# Editing a minibinder against a bacterial relaxase domain

The surface this binder covers is a largely helical patch on a bacterial relaxase/mobilization nuclease domain protein. Leucines and other nonpolar side chains fill its middle, with charged residues around the edges.

Target sequence: MQAVIDGKASTRKPAPERPRPASRRVDLVIDIQERMCQSKGPTYERWAKIYNLRQMAGALQYLLENGLTDYEALAAKTTAADRVHTLAGELQAVEAELDKTGHLMGAVVDYAKTRPVFDGYKTARYSKKYLAQHEGELATYRAARATMNDILAGAKLPKMDALKKSHRELAKKKEALYADYRAAQRQMRELVAVKGNVEHLLGLTDGRENKAQER

Starting binder, 68 residues: MIRLSPSSISFILRLLRRLRFIVFNFPDDRDFRELARELLRKFKRQYGGSSPEIRFELEEFEREFDDQ

This is the structural model for those sequences.
Amino acid sequence: MQAVIDGKASTRKPAPERPRPASRRVDLVIDIQERMCQSKGPTYERWAKIYNLRQMAGALQYLLENGLTDYEALAAKTTAADRVHTLAGELQAVEAELDKTGHLMGAVVDYAKTRPVFDGYKTARYSKKYLAQHEGELATYRAARATMNDILAGAKLPKMDALKKSHRELAKKKEALYADYRAAQRQMRELVAVKGNVEHLLGLTDGRENKAQER
Amino acid sequence: MIRLSPSSISFILRLLRRLRFIVFNFPDDRDFRELARELLRKFKRQYGGSSPEIRFELEEFEREFDDQ
């Protein structure tokens, strides 16, 4: 499946009044020291400090809103991946059904277009002359029949309107599942960013808390 | 009254102290200050009666807000 362009968040709509991320979106803080080594100037440094303050405050707000009031609870939540994996599996199943119904619909069209030629072949008593004159259409007829037989596996061929309706309903289901899948991915990325920002803020990854505690 | 483990008390105190440091030691930003004030209200609602240490930190933080 082709990659989705990022312009379609789950509920796209104009941000209220600002260029800021959504109120619940938390990004990982910038390593300002590293960026200053990459020839960034004082204007960038000031901006990055303010940006980082907002990401840290956003992480704290996330913790309070979600009842994550100790580090163990936060860490446990970032190891849960079951919903993302479940939705990915459901999406794959729907995509497989869309592929099957799409191929079946194409084969039914090809069958209908070439059936008169095949009937003519029968009327010509399967003559080699007729076959040579209509080789392309008869090949299409045989391929369409093979596709229909493979997909239907003995089941009755539904009417084209029923196939179109089923395909349309599957497409709607895929869109809903994809929206849920993207939301679950965003939630997991945000949780990981929140955990990283809390660890940075508290100095759990590099011992910086020693300087904050010495007073 | 909510009973908190010693590790939860320590975690909440560290968060409060870091939030206070962030709010009062970096360049002024109105939207950031409003976020921080709402966070303080949420901390007070959830933890204001949980331990003397947490209550003291919240009161000092609130006083510093009012002094600004």
């Amino acid at each position: 499946m082709q990659a989705v362009i990022d312009g379609k968040a789950s509920t796209r709509k104009p941000a209220p009044e600002r260029p800021r991320p959504a109120s619940r979106r938390v990004d990982l803080v910038i390593d300002i020291q590293e960026r200053m080594c990459q020839s960034k100037g004082p204007t960038y440094e000031r901006w990055a400090k303010i940006y980082n303050l907002r990401q840290m405050a956003g992480a704290l707000q996330y913790l309070l809103e979600n009842g994550l009031t100790d580090y163990e609870a936060l860490a446990a939540k970032t190891t849960a991946a079951d919903r993302v994996h479940t939705l990915a599996g459901e999406l794959q199943a729907v995509e497989a059904e869309l592929d099957k119904t799409g191929h079946l619909m194409g084969a039914v069209v090809d069958y209908a277009k070439t059936r008169p030629v095949f009937d003519g072949y029968k009327t010509a008593r399967y003559s080699k002359k007729y076959l040579a004159q209509h080789e392309g259409e008869l090949a299409t007829y045989r391929a369409a029949r093979a596709t229909m037989n493979d997909i239907l596996a003995g089941a009755k061929l539904p009417k084209m309107d029923a196939l179109k309706k089923s395909h349309r309903e599957l497409a709607k289901k895929k869109e809903a599942l994809y929206a849920d899948y993207r939301a679950a991915q965003r939630q997991m990325r945000e949780l990981v960013a929140v955990k990283g920002n809390v660890e940075h803020l508290l100095g759990l990854t590099d011992g910086r808390e020693n300087k904050a505690q010495e007073r | 009254m909510i009973r908190l483990s010693p590790s939860s008390i320590s975690f909440i105190l560290r968060l409060l102290r870091r939030l206070r440091f962030i709010v009062f030691n970096f360049p002024d930003d109105r939207d950031f200050r409003e976020l921080a004030r709402e966070l303080l209200r949420k901390f007070k609602r959830q933890y204001g009666g949980s331990s003397p240490e947490i209550r003291f930190e919240l009161e000092e933080f609130e006083r510093e807000f009012d002094d600004q």

All structures here are computed, and every statement about binding comes from a prediction of the interface, not an experiment.

The binder lays two helices and their connecting loop across the patch. Its first helix reaches target L201 and L202, while its second runs along the target helix carrying L53, A57, L60 and L64. Each variant is built on the best design so far and compared with it. Edits always refer to binder positions.

## M1Q and I22L

Our model suggests that M1Q with I22L enhances recognition of the target. Binder position 1 makes no lasting contact either way, and L22 rests on target L53, M56 and L201, just as isoleucine does. Elsewhere, binder D31 gains a salt bridge to target R54, Q46 gains a hydrogen bond to the target L64 backbone, and K42 loses its bridge to target E65. Leucine may fit the nonpolar site better, but its contacts don't show why. Both edits carry forward.

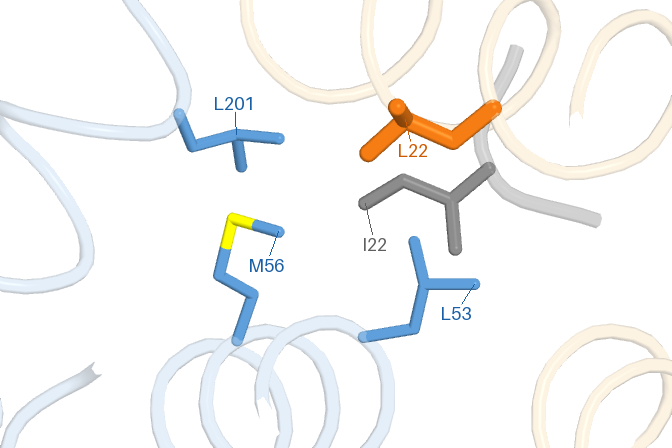
I22L beside target L53, M56 and L201, with the old side chain gray, the new one orange and target residues blue. Each close-up shows one of several predicted models, with close polar atoms joined by dashes; only those that persist from model to model count as bonds in the text.

## L4Y, F11Y and F32Y

With the best design so far as the baseline, L4Y, F11Y and F32Y sharply lower predicted affinity, leaving no reliable pose. Before editing, binder L4 touches target T69, F32 touches target L53, and F11 nestles among target L63, T69, D70, Y71, V198 and L202. A hydroxyl could be hard to accommodate in that enclosed site, though three tyrosines arrive at once. The edits are dropped.

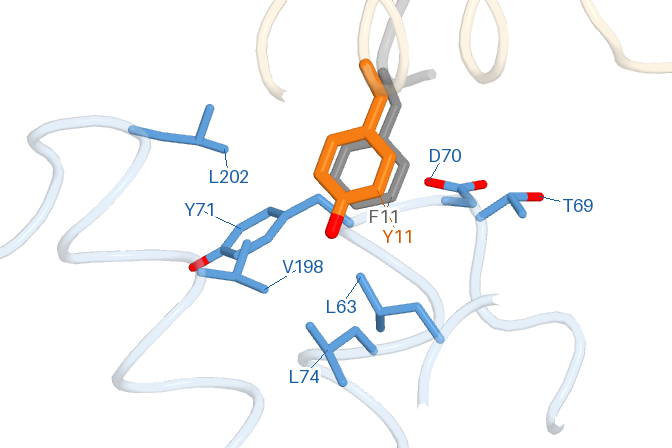
F11Y among target L63, T69, D70, Y71, V198 and L202.

## R14K and R18K

What the R14K and R18K variant does to predicted binding is reduce it. The binder's arginines hydrogen-bond to the target backbone, R14 at L202 and R18 at L201. Both bonds disappear: K14 only grazes target L202, and K18 simply rests on L201. Lysine keeps the charge but lacks arginine's broad hydrogen-bonding group, which may explain the loss. Neither edit stays.

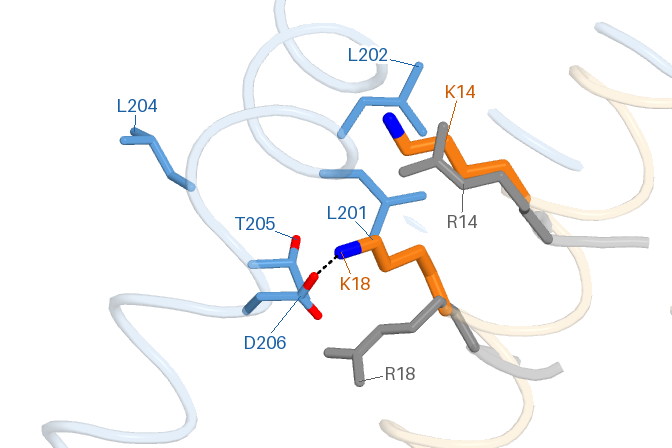
R14K and R18K near target L201 and L202.

## F11L, R14Y and L39A

Our model suggests that F11L, R14Y and L39A severely hinder recognition, and it cannot place the binder with confidence. The variant shrinks the ring in the F11 pocket, replaces the arginine bonded to target L202, and trims the leucine covering target A57, L60 and Q61. Lost nonpolar packing on both binder helices is a plausible cause. The set is discarded.

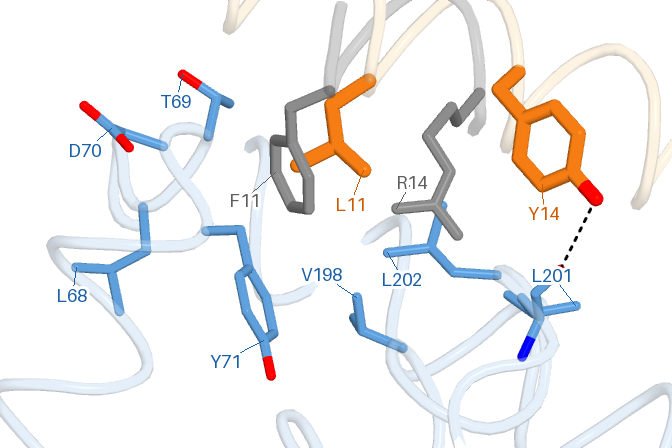
F11L and R14Y with target T69, Y71, V198, L201 and L202.

## R14V, L39N and Y47F

Against the best design so far, R14V, L39N and Y47F lower computed affinity by a large margin. The pose shifts. Binder V14 loses the hydrogen bond and hardly reaches target L202, while N39 leaves target A57, L60 and Q61 to brush R54. Binder F47 keeps target L64 but trades T69 for Q61 and E65. Polar asparagine probably suits the greasy middle of the patch poorly. None is kept.

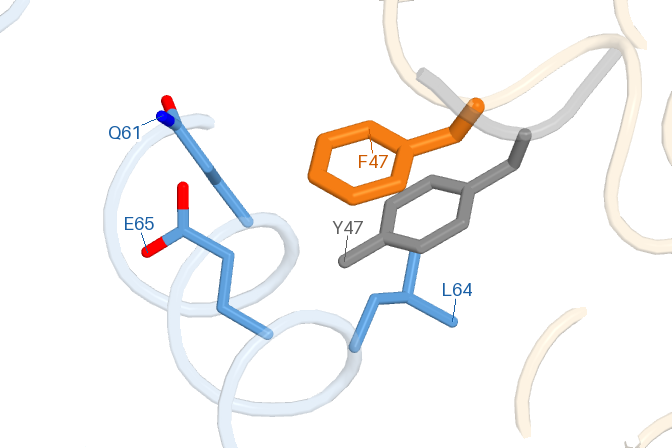
Y47F near target Q61, L64 and E65, with the old binder laid onto the new pose.

## F32I, L35R and F43Y

What F32I, L35R and F43Y do to modelled binding is improve it. Binder I32 retains target L53 and adds R54, whereas R35 gives up leucine's contact with target A57 and only skims R54. Binder Y43 still lies on target L64, but now also packs against L60 and hydrogen-bonds to its backbone. A ring that both packs and bonds is an appealing explanation, though its effect isn't isolated. All three carry forward.

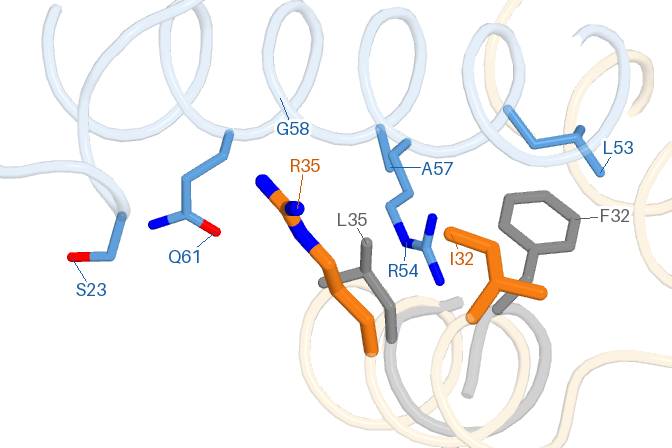
F32I and L35R beside target L53, R54 and A57.

## R18K and R35N

Our model suggests that R18K with R35N has little effect on recognition. Binder K18 touches target L201 and Q213, losing arginine's backbone bond to L201 and its salt bridge to E214. At binder position 35, one glancing contact replaces another, target A57 for R54. Removing a positive charge near target R54 might offset the lost bonds, or those bonds may matter little here. The best design so far stands.

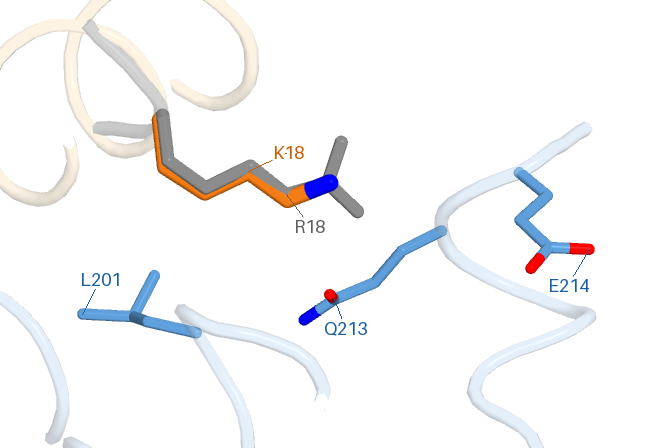
R18K with target L201, Q213 and E214.

## F11L and D29E

Taking the best design so far as the baseline, F11L with D29E greatly lowers predicted affinity, and no dependable pose emerges. In the binder's loop, D29 touches target I50 and pairs with R54; glutamate preserves that charge on a longer arm. Leucine at position 11 stays nonpolar but may underfill the pocket beside target Y71 and V198. Both edits are dropped.

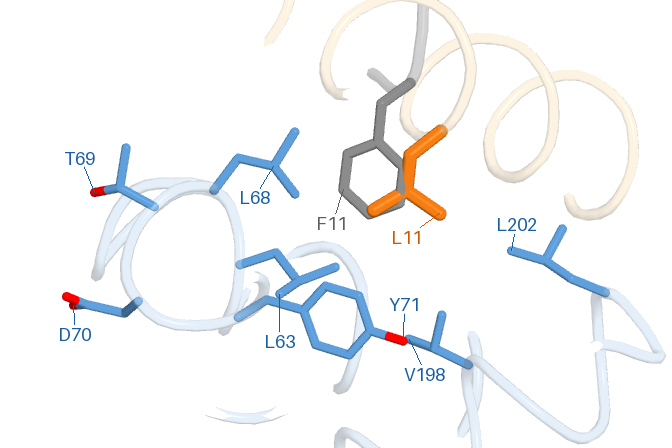
F11L among target L63, Y71, V198 and L202.

## F11A, R18L and L39Q

What the F11A, R18L and L39Q variant does to computed binding is reduce it drastically, with no trustworthy pose. Alanine removes the ring from the F11 pocket, leucine cannot reproduce arginine's bonds to target L201 and E214, and glutamine brings a polar group to the site over target A57 and L60. Any of these could be responsible, and none stays.

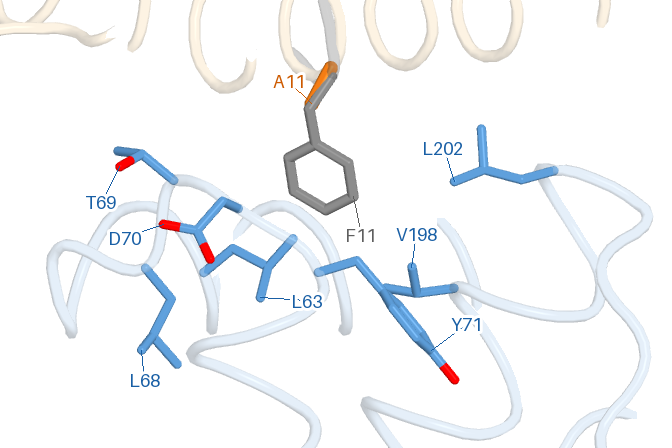
F11A near target L63, Y71, V198 and L202, with the variant laid onto the earlier design's pose.

## R14E and F26W

Our model suggests that R14E with F26W strengthens recognition. By this stage binder R14 only packs against target L202, and glutamate does the same, so a positive charge seems unnecessary there. In the loop, binder F26 touches just target K49, while W26 spreads across target I32, K49 and L53. The larger ring plausibly drives the gain, even as binder L19 and L22 lose contact with target L60 and L53, respectively. Both edits carry forward.

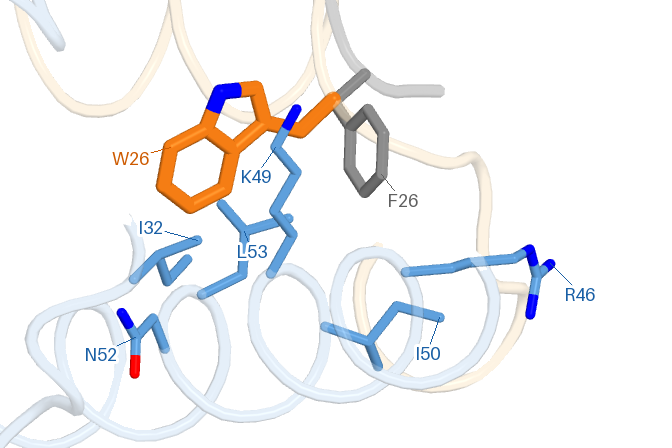
F26W beside target I32, K49 and L53.

## R18F and L39Y

Relative to the best design so far, R18F and L39Y cut predicted affinity steeply, and the binder's placement becomes uncertain. Phenylalanine cannot supply R18's hydrogen bond to target L201 or its salt bridge to E214. Tyrosine may also be too bulky where binder L39 fits against target A57, L60 and Q61. The pair is discarded.

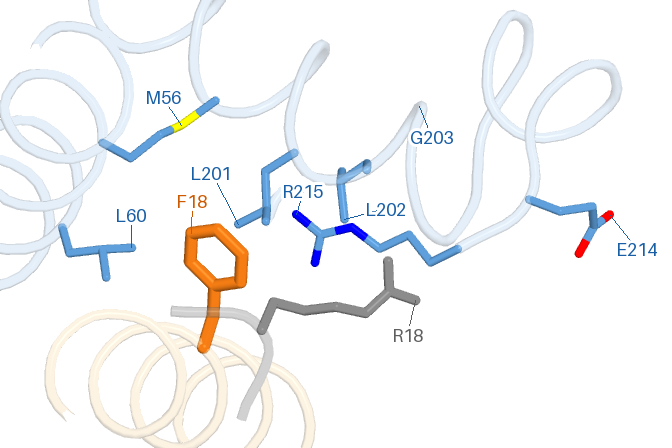
R18F near target L201, L202 and E214.

## D29E and Y43V

What D29E with Y43V does to modelled binding is reduce it substantially. Binder position 29 touches target I50 before and after. Binder V43 keeps target L64 but loses both the packing and the hydrogen bond at L60, making it the likelier cause. Binder W26 also loses target I32. Neither edit stays. Since a pose survives D29E here, F11L looks more responsible for the earlier loss of pose with that pair.

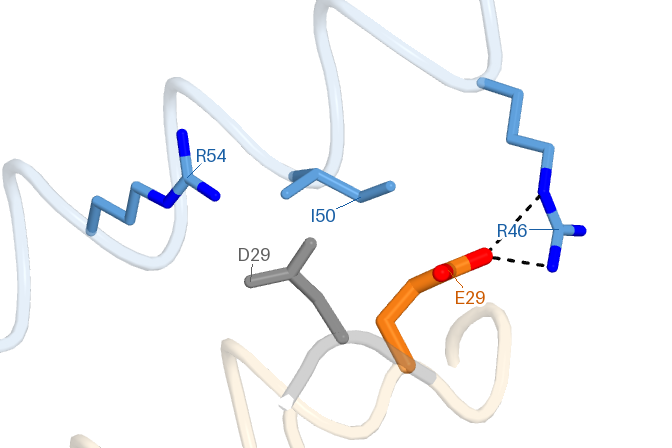
D29E with target R46, I50 and R54.

## S8E and Y43F

Our model suggests that S8E with Y43F badly hinders recognition, and it finds no convincing pose. Binder S8 hydrogen-bonds to both the side chain and backbone of target T69, a close arrangement that glutamate probably cannot match. Y43F removes the hydroxyl that bonds to target L60. Earlier designs dock with F43, so suspicion falls more on S8E. Both are dropped.

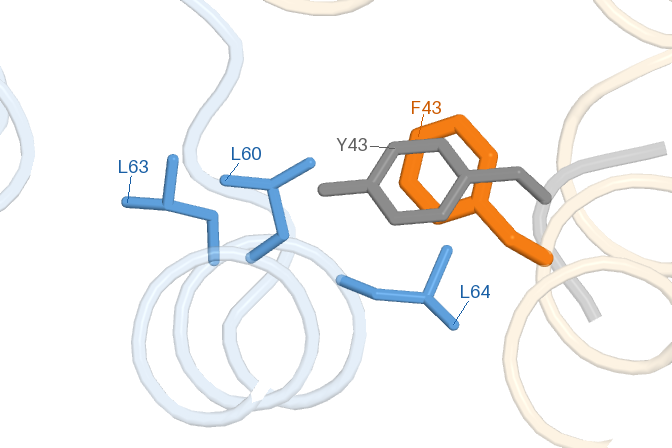
Y43F beside target L60, L63 and L64, with the variant laid onto the earlier design's pose.

## E14R, L15E and R35K

With the best design so far as the reference, E14R, L15E and R35K lower expected affinity dramatically, leaving no credible pose. E14R restores a residue that earlier designs tolerate beside target L202, and R35K keeps the positive charge near target R54. L15E, however, puts a carboxylate where leucine meets target L60, L201 and L202. Burying that charge is the likeliest problem. None is kept.

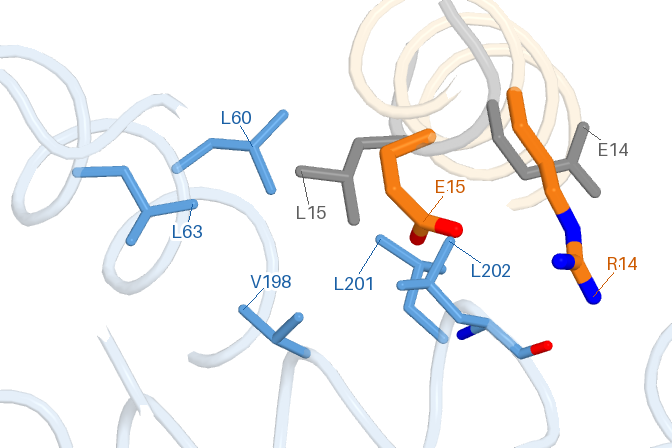
L15E and E14R near target L60, L201 and L202, with the variant laid onto the earlier design's pose.

## R18M and R35Y

What the R18M and R35Y variant does to predicted binding is weaken it greatly. The binder adopts a different pose, with M18 on target L53 instead of L201, L202 and E214. Binder Y35 lies on target L53 and R54, where arginine touches R54 and A57. Relieving the like-charge pairing with target R54 is not enough, perhaps because R18's polar contacts help position the first helix. Both edits are discarded.

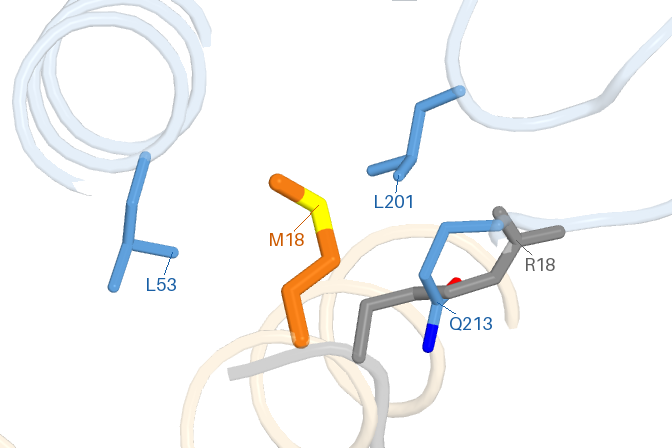
R18M with target L53, L201 and Q213, with the old binder laid onto the new pose.

## F11V and L19H

Our model suggests that F11V with L19H strongly hinders recognition, with no well-supported pose. Valine is much smaller than the ring it replaces beside target Y71 and V198. Binder L19 only brushes target L53, M56, A57, L60 and L201, but these nonpolar neighbors may still disfavor histidine. Neither edit stays.

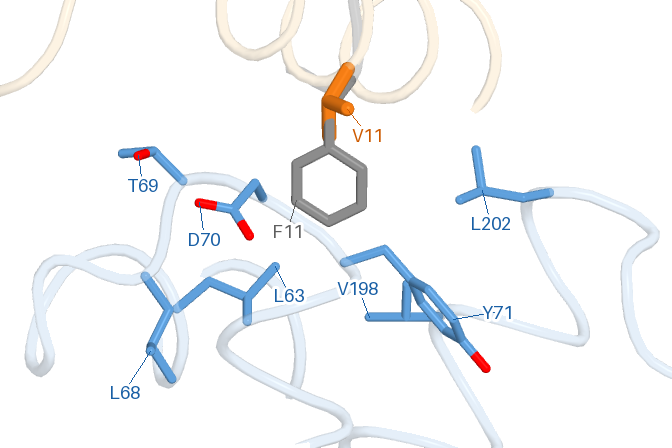
F11V among target L63, Y71, V198 and L202, with the variant laid onto the earlier design's pose.

## F21D and Y43I

Compared with the best design so far, F21D and Y43I lower computed affinity considerably. Binder F21 rests on target E214, whereas aspartate makes no lasting contact and may be repelled. Binder I43, like valine, holds target L64 but loses L60, suggesting that a short branched side chain cannot span both. The binder's loop also loses contacts with target I32, R46 and K49. Both edits are dropped.

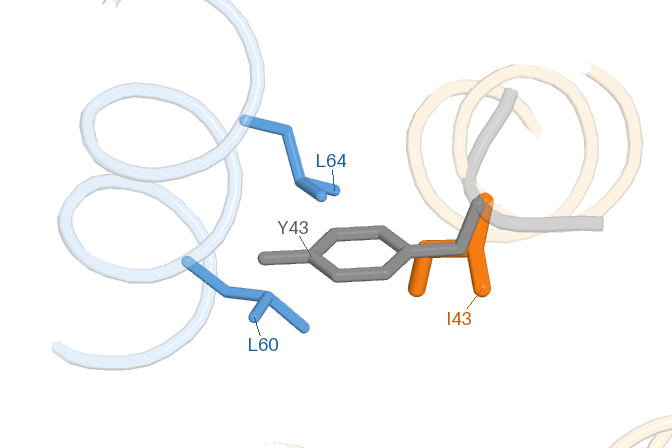
Y43I beside target L60 and L64, with the old binder laid onto the new pose.

## The best design overall

The best design is the R14E and F26W variant, which also carries M1Q, I22L, F32I, L35R and F43Y. It has a confidently modelled interface and is predicted to bind far better than the start.

Final sequence: QIRLSPSSISFILELLRRLRFLVFNWPDDRDIRERARELLRKYKRQYGGSSPEIRFELEEFEREFDDQ

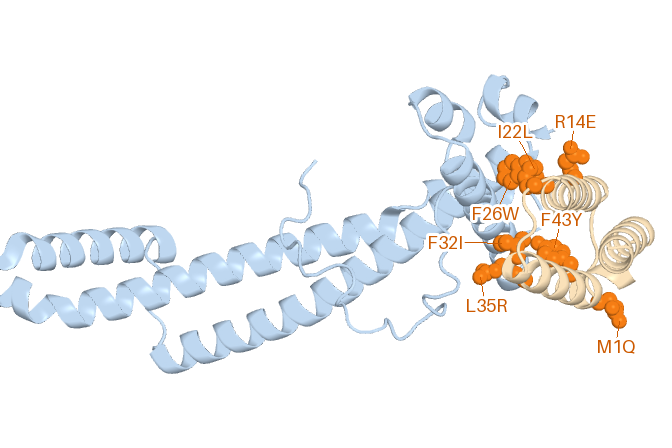
The final complex, with the target pale blue, the binder pale orange and side chains that differ from the start as orange spheres.

## What this target wants from a binder

The predictions favor a nonpolar core: binder F11 in the pocket by target Y71, V198 and L202, L15 against target L60, L201 and L202, and L39 over target A57 and L60. Every variant replacing one of these fares far worse, although each includes other edits.

Around that core, they favor a small hydrogen-bonding serine at binder position 8 for target T69, and tyrosine at 43 to span target L60 and L64. At binder 18, arginine reaches the target L201 backbone and E214, with lysine tolerated in one pairing. The best design also has large rings at 21 and 26, facing target E214 and the K49 and L53 patch, and aliphatic side chains at 22 and 32. Binder positions 14 and 35 appear more flexible about charge.

The predictions argue against shrinking or hydroxylating F11, putting charged or polar groups at binder 15 or 39, making 18 nonpolar, and using short branched residues at 43.